# Shaping a minibinder against a Micromonospora flavin reductase

The starting design is a helical minibinder of 73 residues, and it has no reliably predicted position on its target, a flavin reductase from Micromonospora. Every structure and binding effect described here comes from computation rather than measurement.

The target, possibly one domain of the enzyme: MGDYPALHAPSRPDWACTVCGDEWPCPTRKRQLVELFGGNVRALVGYLRPYLVVANTELGRLSTRQVVERFIGWCARPPRGGWGGRVRKRQV

The starting binder: SRRRRLLRAARRILRAKSKRERKRLSREFEREFPGEKRIADLADALAEALPDLTPEERDETFEYAFDAIMAAQ

The predicted pose of the binder on its target:
């Protein structure tokens, strides 16, 4: 039995990932979504719109700008590669 | 209707051609519609965050979130 991709879904109303505990969408879910939509930003944004709507009503401590950036803004600059996370590296 | 006026005014923010114009339109919006700052912020945030989307895609995303804000009030 190979490792299956765990469902990185949001818990509500706190919007933490049910698997890793990071803010949803977590880094793992972002990579999965980029791969799933093959770099089609329009389709990816369409998938995330319902989540943005609900999260905007539930994450009241965040500004509207922060919610938009968290859920939608990253789609214009998707993670490179789509699979292998990189540990943060010092830039030279 | 108030909803239609809000939507029309916020779309001007969303479609502004520069950051300076967006800020000007946001201030005008807040004067015309006191208490509706979240709507102006939504339009400004989307315009800044998604420059690569078509105008139609930005409008659709804005309207989804706009409806949620209006329903929560």
């Amino acid at each position: 039995m190979g490792d299956y991709p765990a469902l990185h879904a949001p818990s509500r109303p706190d919007w933490a990932c049910t698997v890793c505990g990071d803010e949803w969408p977590c880094p793992t879910r972002k990579r999965q979504l980029v791969e799933l939509f093959g770099g089609n930003v329009r389709a990816l944004v369409g998938y995330l719109r319902p989540y943005l709507v609900v999260a905007n009503t539930e994450l009241g401590r965040l500004s509207t700008r922060q919610v938009v950036e968290r859920f939608i803004g990253w789609c214009a600059r998707p993670p490179r590669g789509g699979w292998g996370g990189r540990v943060r590296k010092r830039q030279v | 209707s108030r909803r239609r006026r809000l939507l029309r005014a916020a779309r001007r923010i969303l479609r502004a051609k520069s950051k300076r114009e967006r800020k000007r339109l946001s201030r005008e919006f807040e004067r015309e519609f006191p208490g509706e700052k979240r709507i102006a912020d939504l339009a400004d945030a989307l315009a800044e965050a998604l420059p690569d989307l078509t105008p139609e895609e930005r409008d659709e995303t804005f309207e989804y979130a706009f409806d949620a804000i209006m329903a929560a009030q």

Each variant is built on the best design so far, called the template, and compared with it. Mutations always refer to the binder.

## Binder helices 3 and 4

The first variant, A45L/L46F/E57G, enlarges two side chains in helix 3 and removes one in helix 4. Since the template has no settled pose, the old residues have no known partners. The mutant is predicted to bind less avidly than the template. It finds no dependable pose either, so contacts cannot explain the loss.

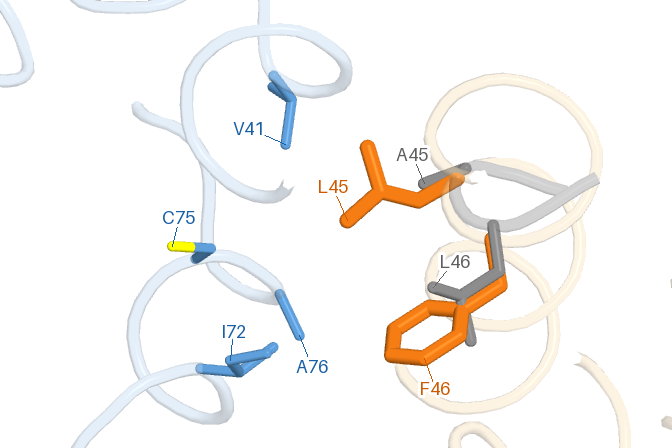
A45L and L46F near target V41, I72, C75 and A76, with the old binder laid onto the new pose; in the close-ups, old side chains are gray, new ones orange and target residues blue. Each close-up shows one of several predicted models, with close polar atoms joined by dashes; only those that persist from model to model count as bonds in the text.

A49F/D59E replaces an alanine in helix 3 with an aromatic ring and lengthens an acid in helix 4, again at positions without known contacts. Predicted affinity turns out about unchanged. The placement remains uncertain, and the starting design stays the template.

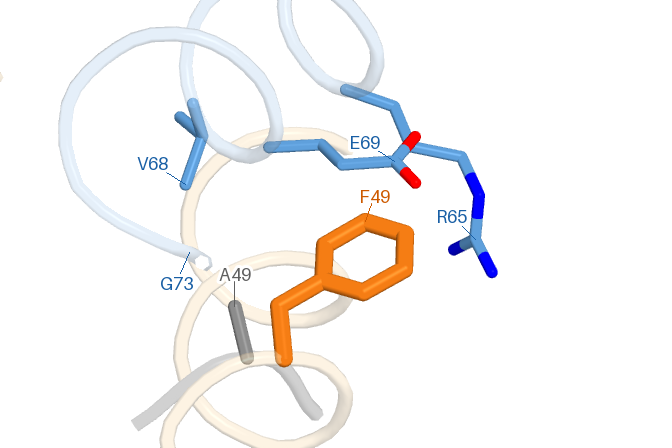
A49F with target R65, V68, E69 and G73.

A45Q exchanges a methyl group, with no assignable partner, for a longer polar side chain. Its computed effect on binding is unfavorable. This single mutation suggests that position 45 prefers alanine to glutamine, though without a trustworthy pose the cause is unknown.

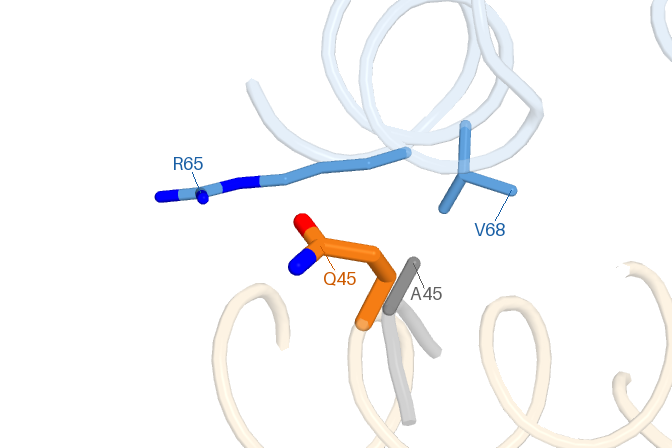
A45Q with target R65 and V68.

A45I/E60P/I69L changes the same alanine along with two residues of helix 4, none with established contacts. With these mutations, the binder is expected to hold the target more loosely. Its pose is still unresolved. Both β-branched isoleucine and proline can strain a helix, but their effects cannot be separated here.

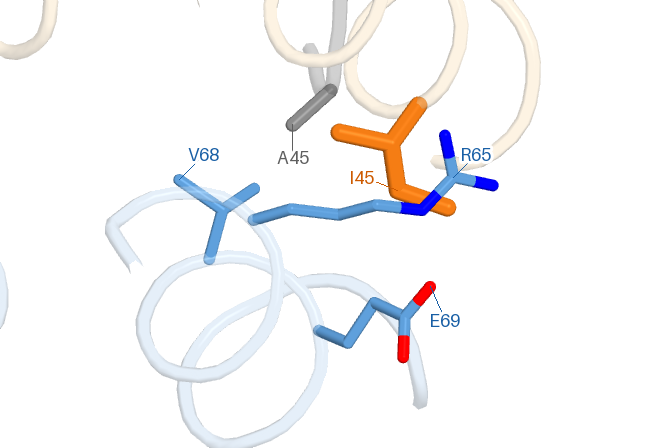
A45I with target R65, V68 and E69.

E57Q neutralizes a helix 4 glutamate whose partners are likewise undefined. The binder bearing it is modelled to engage the target less tightly than the template does. No convincing pose emerges. Glutamine is nearly the same size as glutamate, so the lost charge may be what matters.

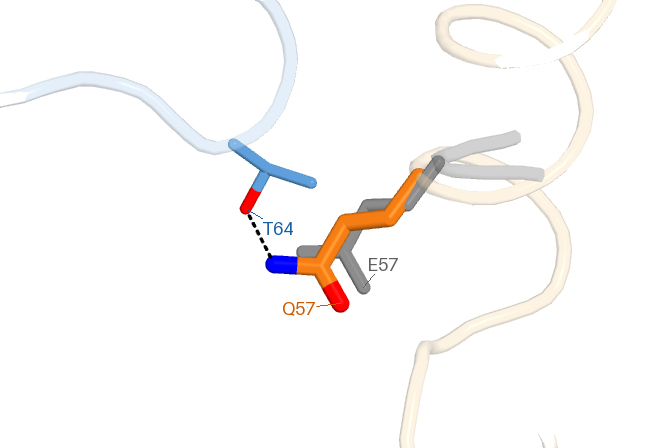
E57Q with target T64, the old binder laid onto the new pose.

## Helix 3 and the target surface around R65

E36Q/D41E/A49F neutralizes a loop glutamate, lengthens an acid in helix 3 and revisits the phenylalanine. The old residues have no defined contacts. This mutant is predicted to bind more avidly and becomes the template.

A credible pose now appears. Binder E41 hydrogen-bonds to the backbone of target T64, binder F49 rests against target R65, E69 and G73, and binder Q36 has no lasting partner. Glutamate may reach a backbone that aspartate cannot, while glycine, lacking a side chain, leaves room for a ring. A49F brought no gain alongside D59E, so the credit belongs to the combination.

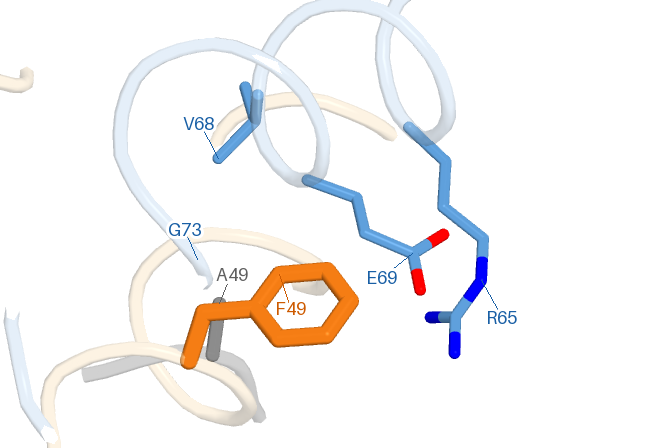
A49F with target R65, V68, E69 and G73.

R38L/F49N alters both ends of helix 3. In the template, binder R38 hydrogen-bonds to target N56, including its backbone, and to target T64, while binder F49 covers the patch at target G73. Predicted affinity turns out far lower, and the pose dissolves. Leucine has no side-chain hydrogen-bond donor and asparagine offers little nonpolar surface, so either could be responsible.

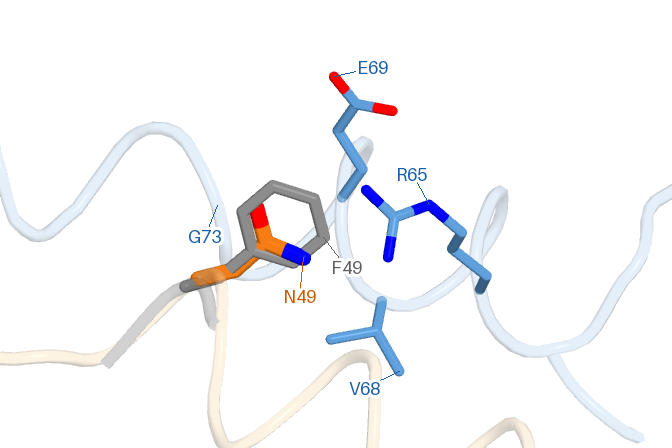
F49N with target R65, V68, E69 and G73, the variant laid onto the earlier design's pose.

R38H/A68I replaces the same hydrogen-bonding arginine, together with a helix 4 alanine that only grazes target V53. The computed effect on binding is strongly unfavorable. Again no stable placement is found. Histidine may be too short to stand in for arginine, or isoleucine may crowd the target valine.

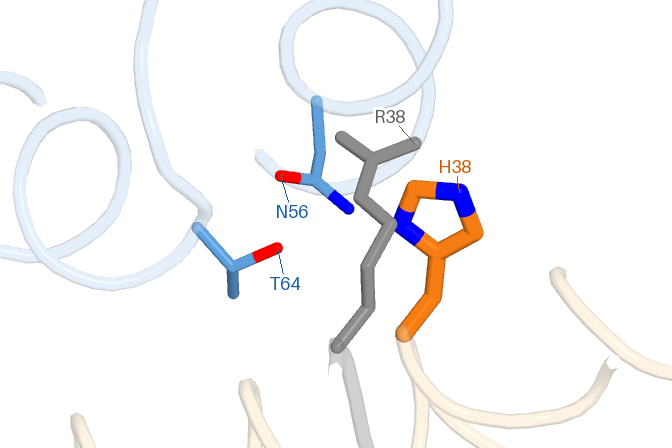
R38H with target N56 and T64.

## The interface and its margins

D67R reverses the charge of a helix 4 residue that makes no consistent contact with the target. With this mutation, the binder is predicted to hold the target much more tightly, and the variant becomes the template.

The new arginine has no regular partner either, and binder R38 loses its hydrogen bonds to target N56. The contacts do not explain the gain. An indirect effect on the helix or its seating is possible.

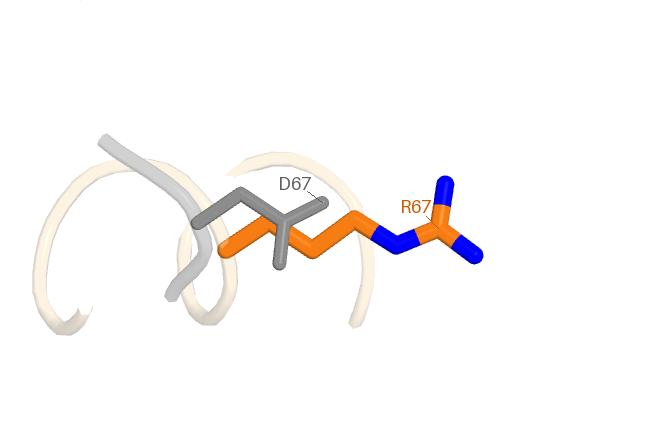
D67R, with no target residue close enough to be drawn.

E41N/D44Y/E60R replaces three acids. Binder E41 bonds to the backbone of target T64 and lies against target T64 and R65. Binder D44 forms a salt bridge with target R65, and binder E60 pairs with target R42 and R49. The mutant is modelled to engage the target far less tightly than the template does.

It has no reliable pose. The likely reason is electrostatic: the target's arginines lose acidic partners, and a positive charge arrives at position 60, where they would repel it.

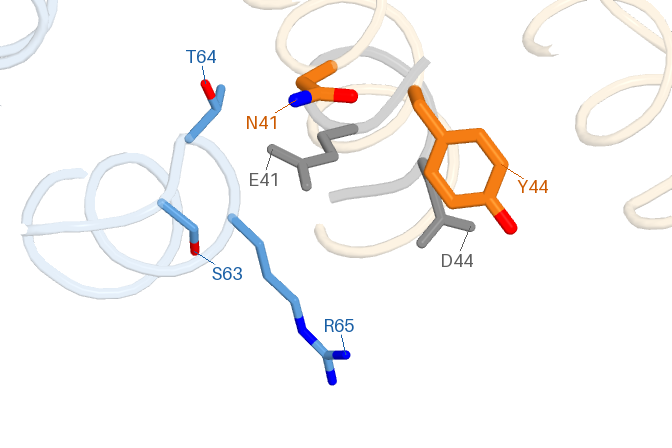
E41N and D44Y with target S63, T64 and R65.

L7E/A47H/F49K changes two residues without steady target contacts, plus binder F49, which in this template sits against target V68, E69 and G73. The mutant is predicted to bind far less avidly, and its placement becomes uncertain.

Lysine might seem a good partner for target E69, but it lacks a ring's broad, flat surface. Both variants that remove F49 lose the pose, consistent with a need for that packing. Here the glutamate in helix 1 could also disturb the binder's fold.

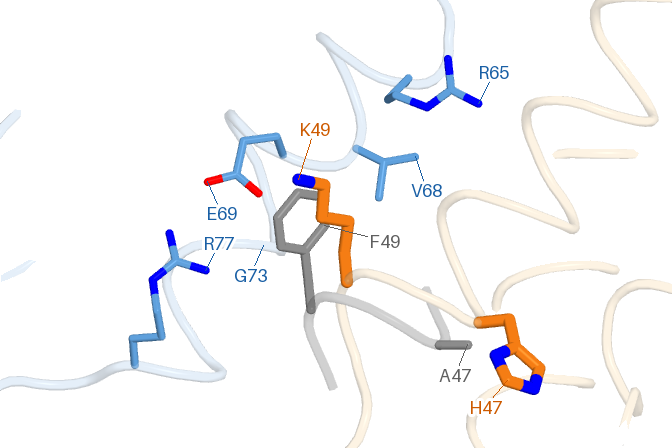
F49K and A47H with target R65, V68, E69, G73 and R77.

E41Q/L46V/E57L removes two charges and shortens a leucine. Binder E41 holds the backbone of target T64 and touches target R65, binder L46 leans on target V68, and binder E57 lies against target R42. Predicted affinity turns out lower.

Binder Q41 keeps only packing against target T64, and binder V46 hardly reaches target V68. Binder L57 meets target V41, R42 and V45, but binder R38 lets go of target T64, and binder L53 of target R42. The added nonpolar contact apparently cannot repay these losses.

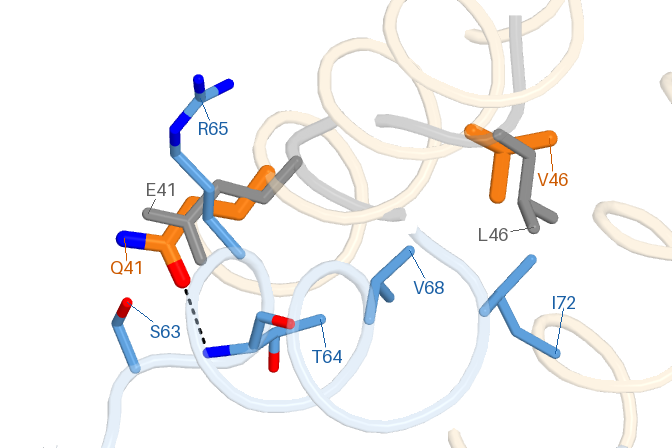
E41Q and L46V with target S63, T64, R65, V68 and I72.

T54S removes a methyl group in the loop before helix 4, at a residue with no persistent target contact. Its computed effect on binding is strongly unfavorable.

The serine finds no partner, and binder R38 regains a hydrogen bond to target N56, so the contacts leave the loss unexplained. Threonine may help set the shape of the loop. Evidently an extra hydrogen bond need not mean a better design.

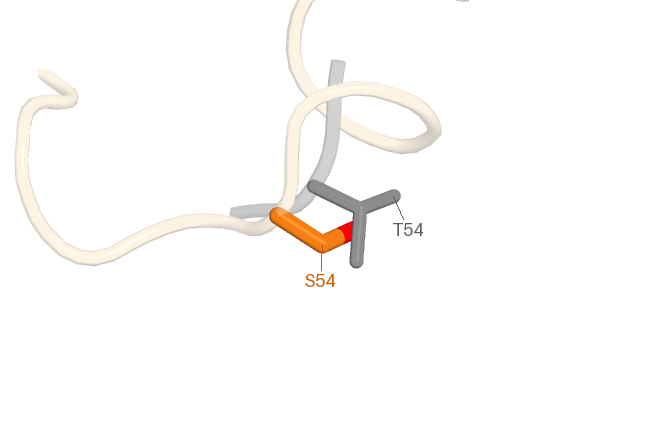
T54S, with no target residue close enough to be drawn.

## Helix 4 against target R49 and V53

A68G removes a methyl group that, in the current template, nestles against target V53. With this mutation, the binder is expected to hold the target more loosely.

The glycine only brushes that valine. Elsewhere, binder L46 loses its packing on target V68, although binder K23 no longer sits near the like-charged target R65. The lost packing and glycine's weak helix propensity may account for the cost.

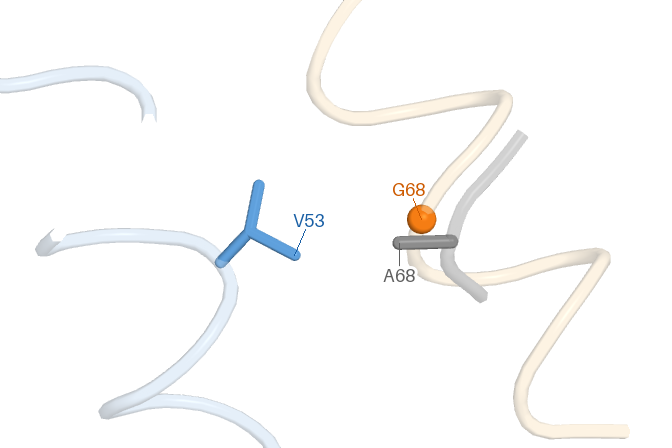
A68G with target V53.

Y64P/A68G combines that glycine with a proline one helical turn earlier. Binder Y64 lies across target R49, P50 and V53, and binder A68 touches target V53. The double mutant is modelled to engage the target more tightly, and it becomes the template.

Binder P64 packs against target R49 alone, binder G68 skims target T57, and binder E60 gains a backbone hydrogen bond to target R49. Since A68G alone loses ground, the gain depends on Y64P, at least in this pairing. Removing the bulky ring, or bending the helix with proline, may let the backbone approach the target arginine.

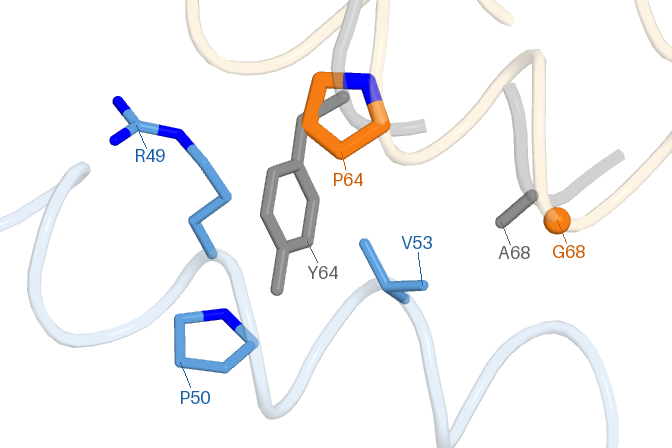
Y64P and A68G with target R49, P50 and V53.

## The middle of helix 3 and the target arginines

A45D/E48Y moves a negative charge along helix 3. Binder A45 fits against target R65 and V68, and binder E48 forms a salt bridge with target R65. The mutant is predicted to bind less avidly than the template.

Binder D45 keeps the packing and adds a salt bridge to target R65 and a hydrogen bond to its backbone. Binder Y48 and F49 also pack on that arginine, and binder R38 bonds to target N56. However, the salt bridge from position 48 is gone, binder E41 loses its bonds to the backbone of target T64 and R65, and binder R38 stops packing on target T64. The new contacts seem to displace more valuable ones.

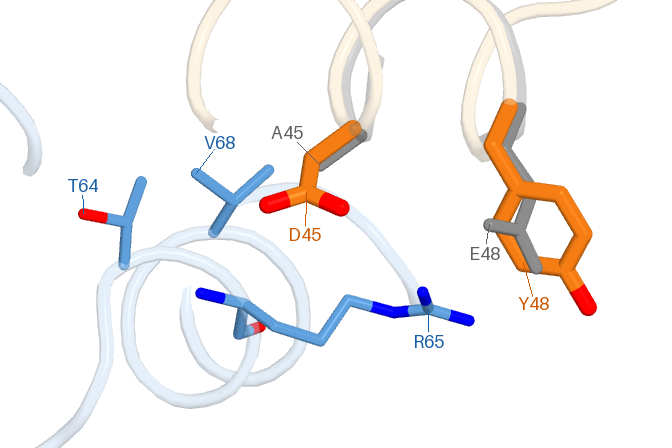
A45D and E48Y with target T64, R65 and V68.

A45L/E60Y enlarges the alanine lying against target R65 and V68. It also replaces binder E60, which pairs with target R42 and R49 and bonds to the latter through the backbone. Predicted affinity turns out far lower.

Binder L45 extends its contact to target T64, while binder Y60 scarcely meets target R49 and cannot form salt bridges. Binder E41 gains a hydrogen bond to target T64 but again loses its backbone bonds, and binder R38 again loses its packing. A larger residue at 45 may shift helix 3, compounding the loss of the acid.

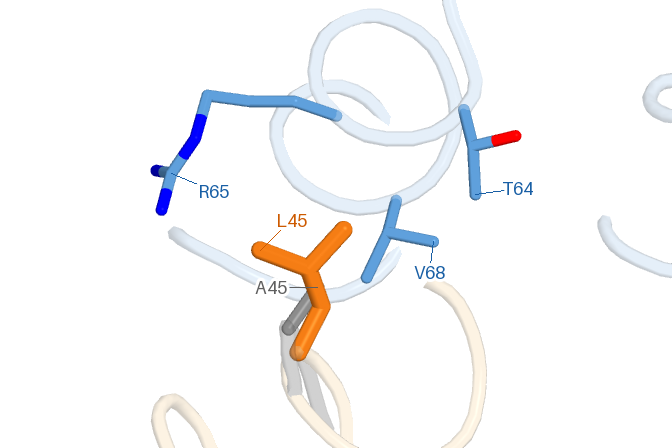
A45L with target T64, R65 and V68.

## What the target asks of a binder

The best design overall carries E36Q/D41E/A49F/Y64P/D67R/A68G. It has a confidently modelled interface and is predicted to bind far better than the start.

Its sequence: SRRRRLLRAARRILRAKSKRERKRLSREFEREFPGQKRIAELADALAEFLPDLTPEERDETFEPAFRGIMAAQ

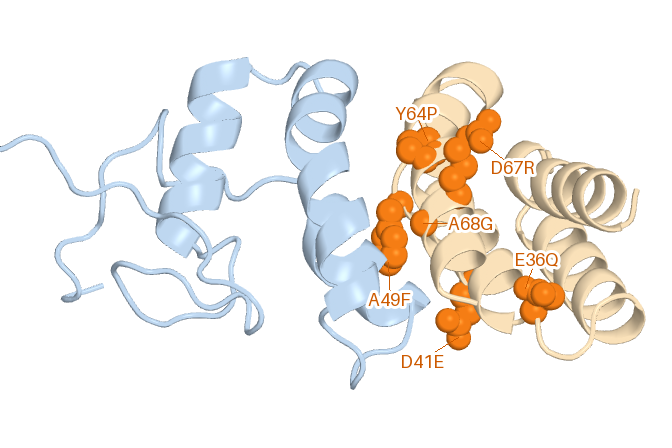
The whole final complex, with the target pale blue, the binder pale orange and the side chains that differ from the start as orange spheres.

The predictions favor acids facing the target's arginines. Binder D44 and E48 pair with target R65, binder E57 with target R42, and binder E60 with target R42 and R49. Hydrogen bonds complete the polar contacts: binder E41 to the backbone of target T64 and R65, binder R38 to target T64, and binder T61 to target R49.

Among these, the models favor closely fitted nonpolar side chains. Binder L42 meets target T64, L46 meets target V68, and the F49 ring covers target E69 and G73. In the loop, binder L50 lies against target V45 and I72, and binder L53 against target R42. Position 45 appears to need a small residue, since every variant replacing its alanine fares worse. Proline is favored at binder position 64, tested only alongside G68, and binder T54 and R67 are preferred despite having no steady target contact.

The predictions argue against removing the interface acids, enlarging A45, or giving up R38 or F49, although most of that evidence comes from combined mutations. They also disfavor new contacts that come at the cost of E41's hold on the target backbone.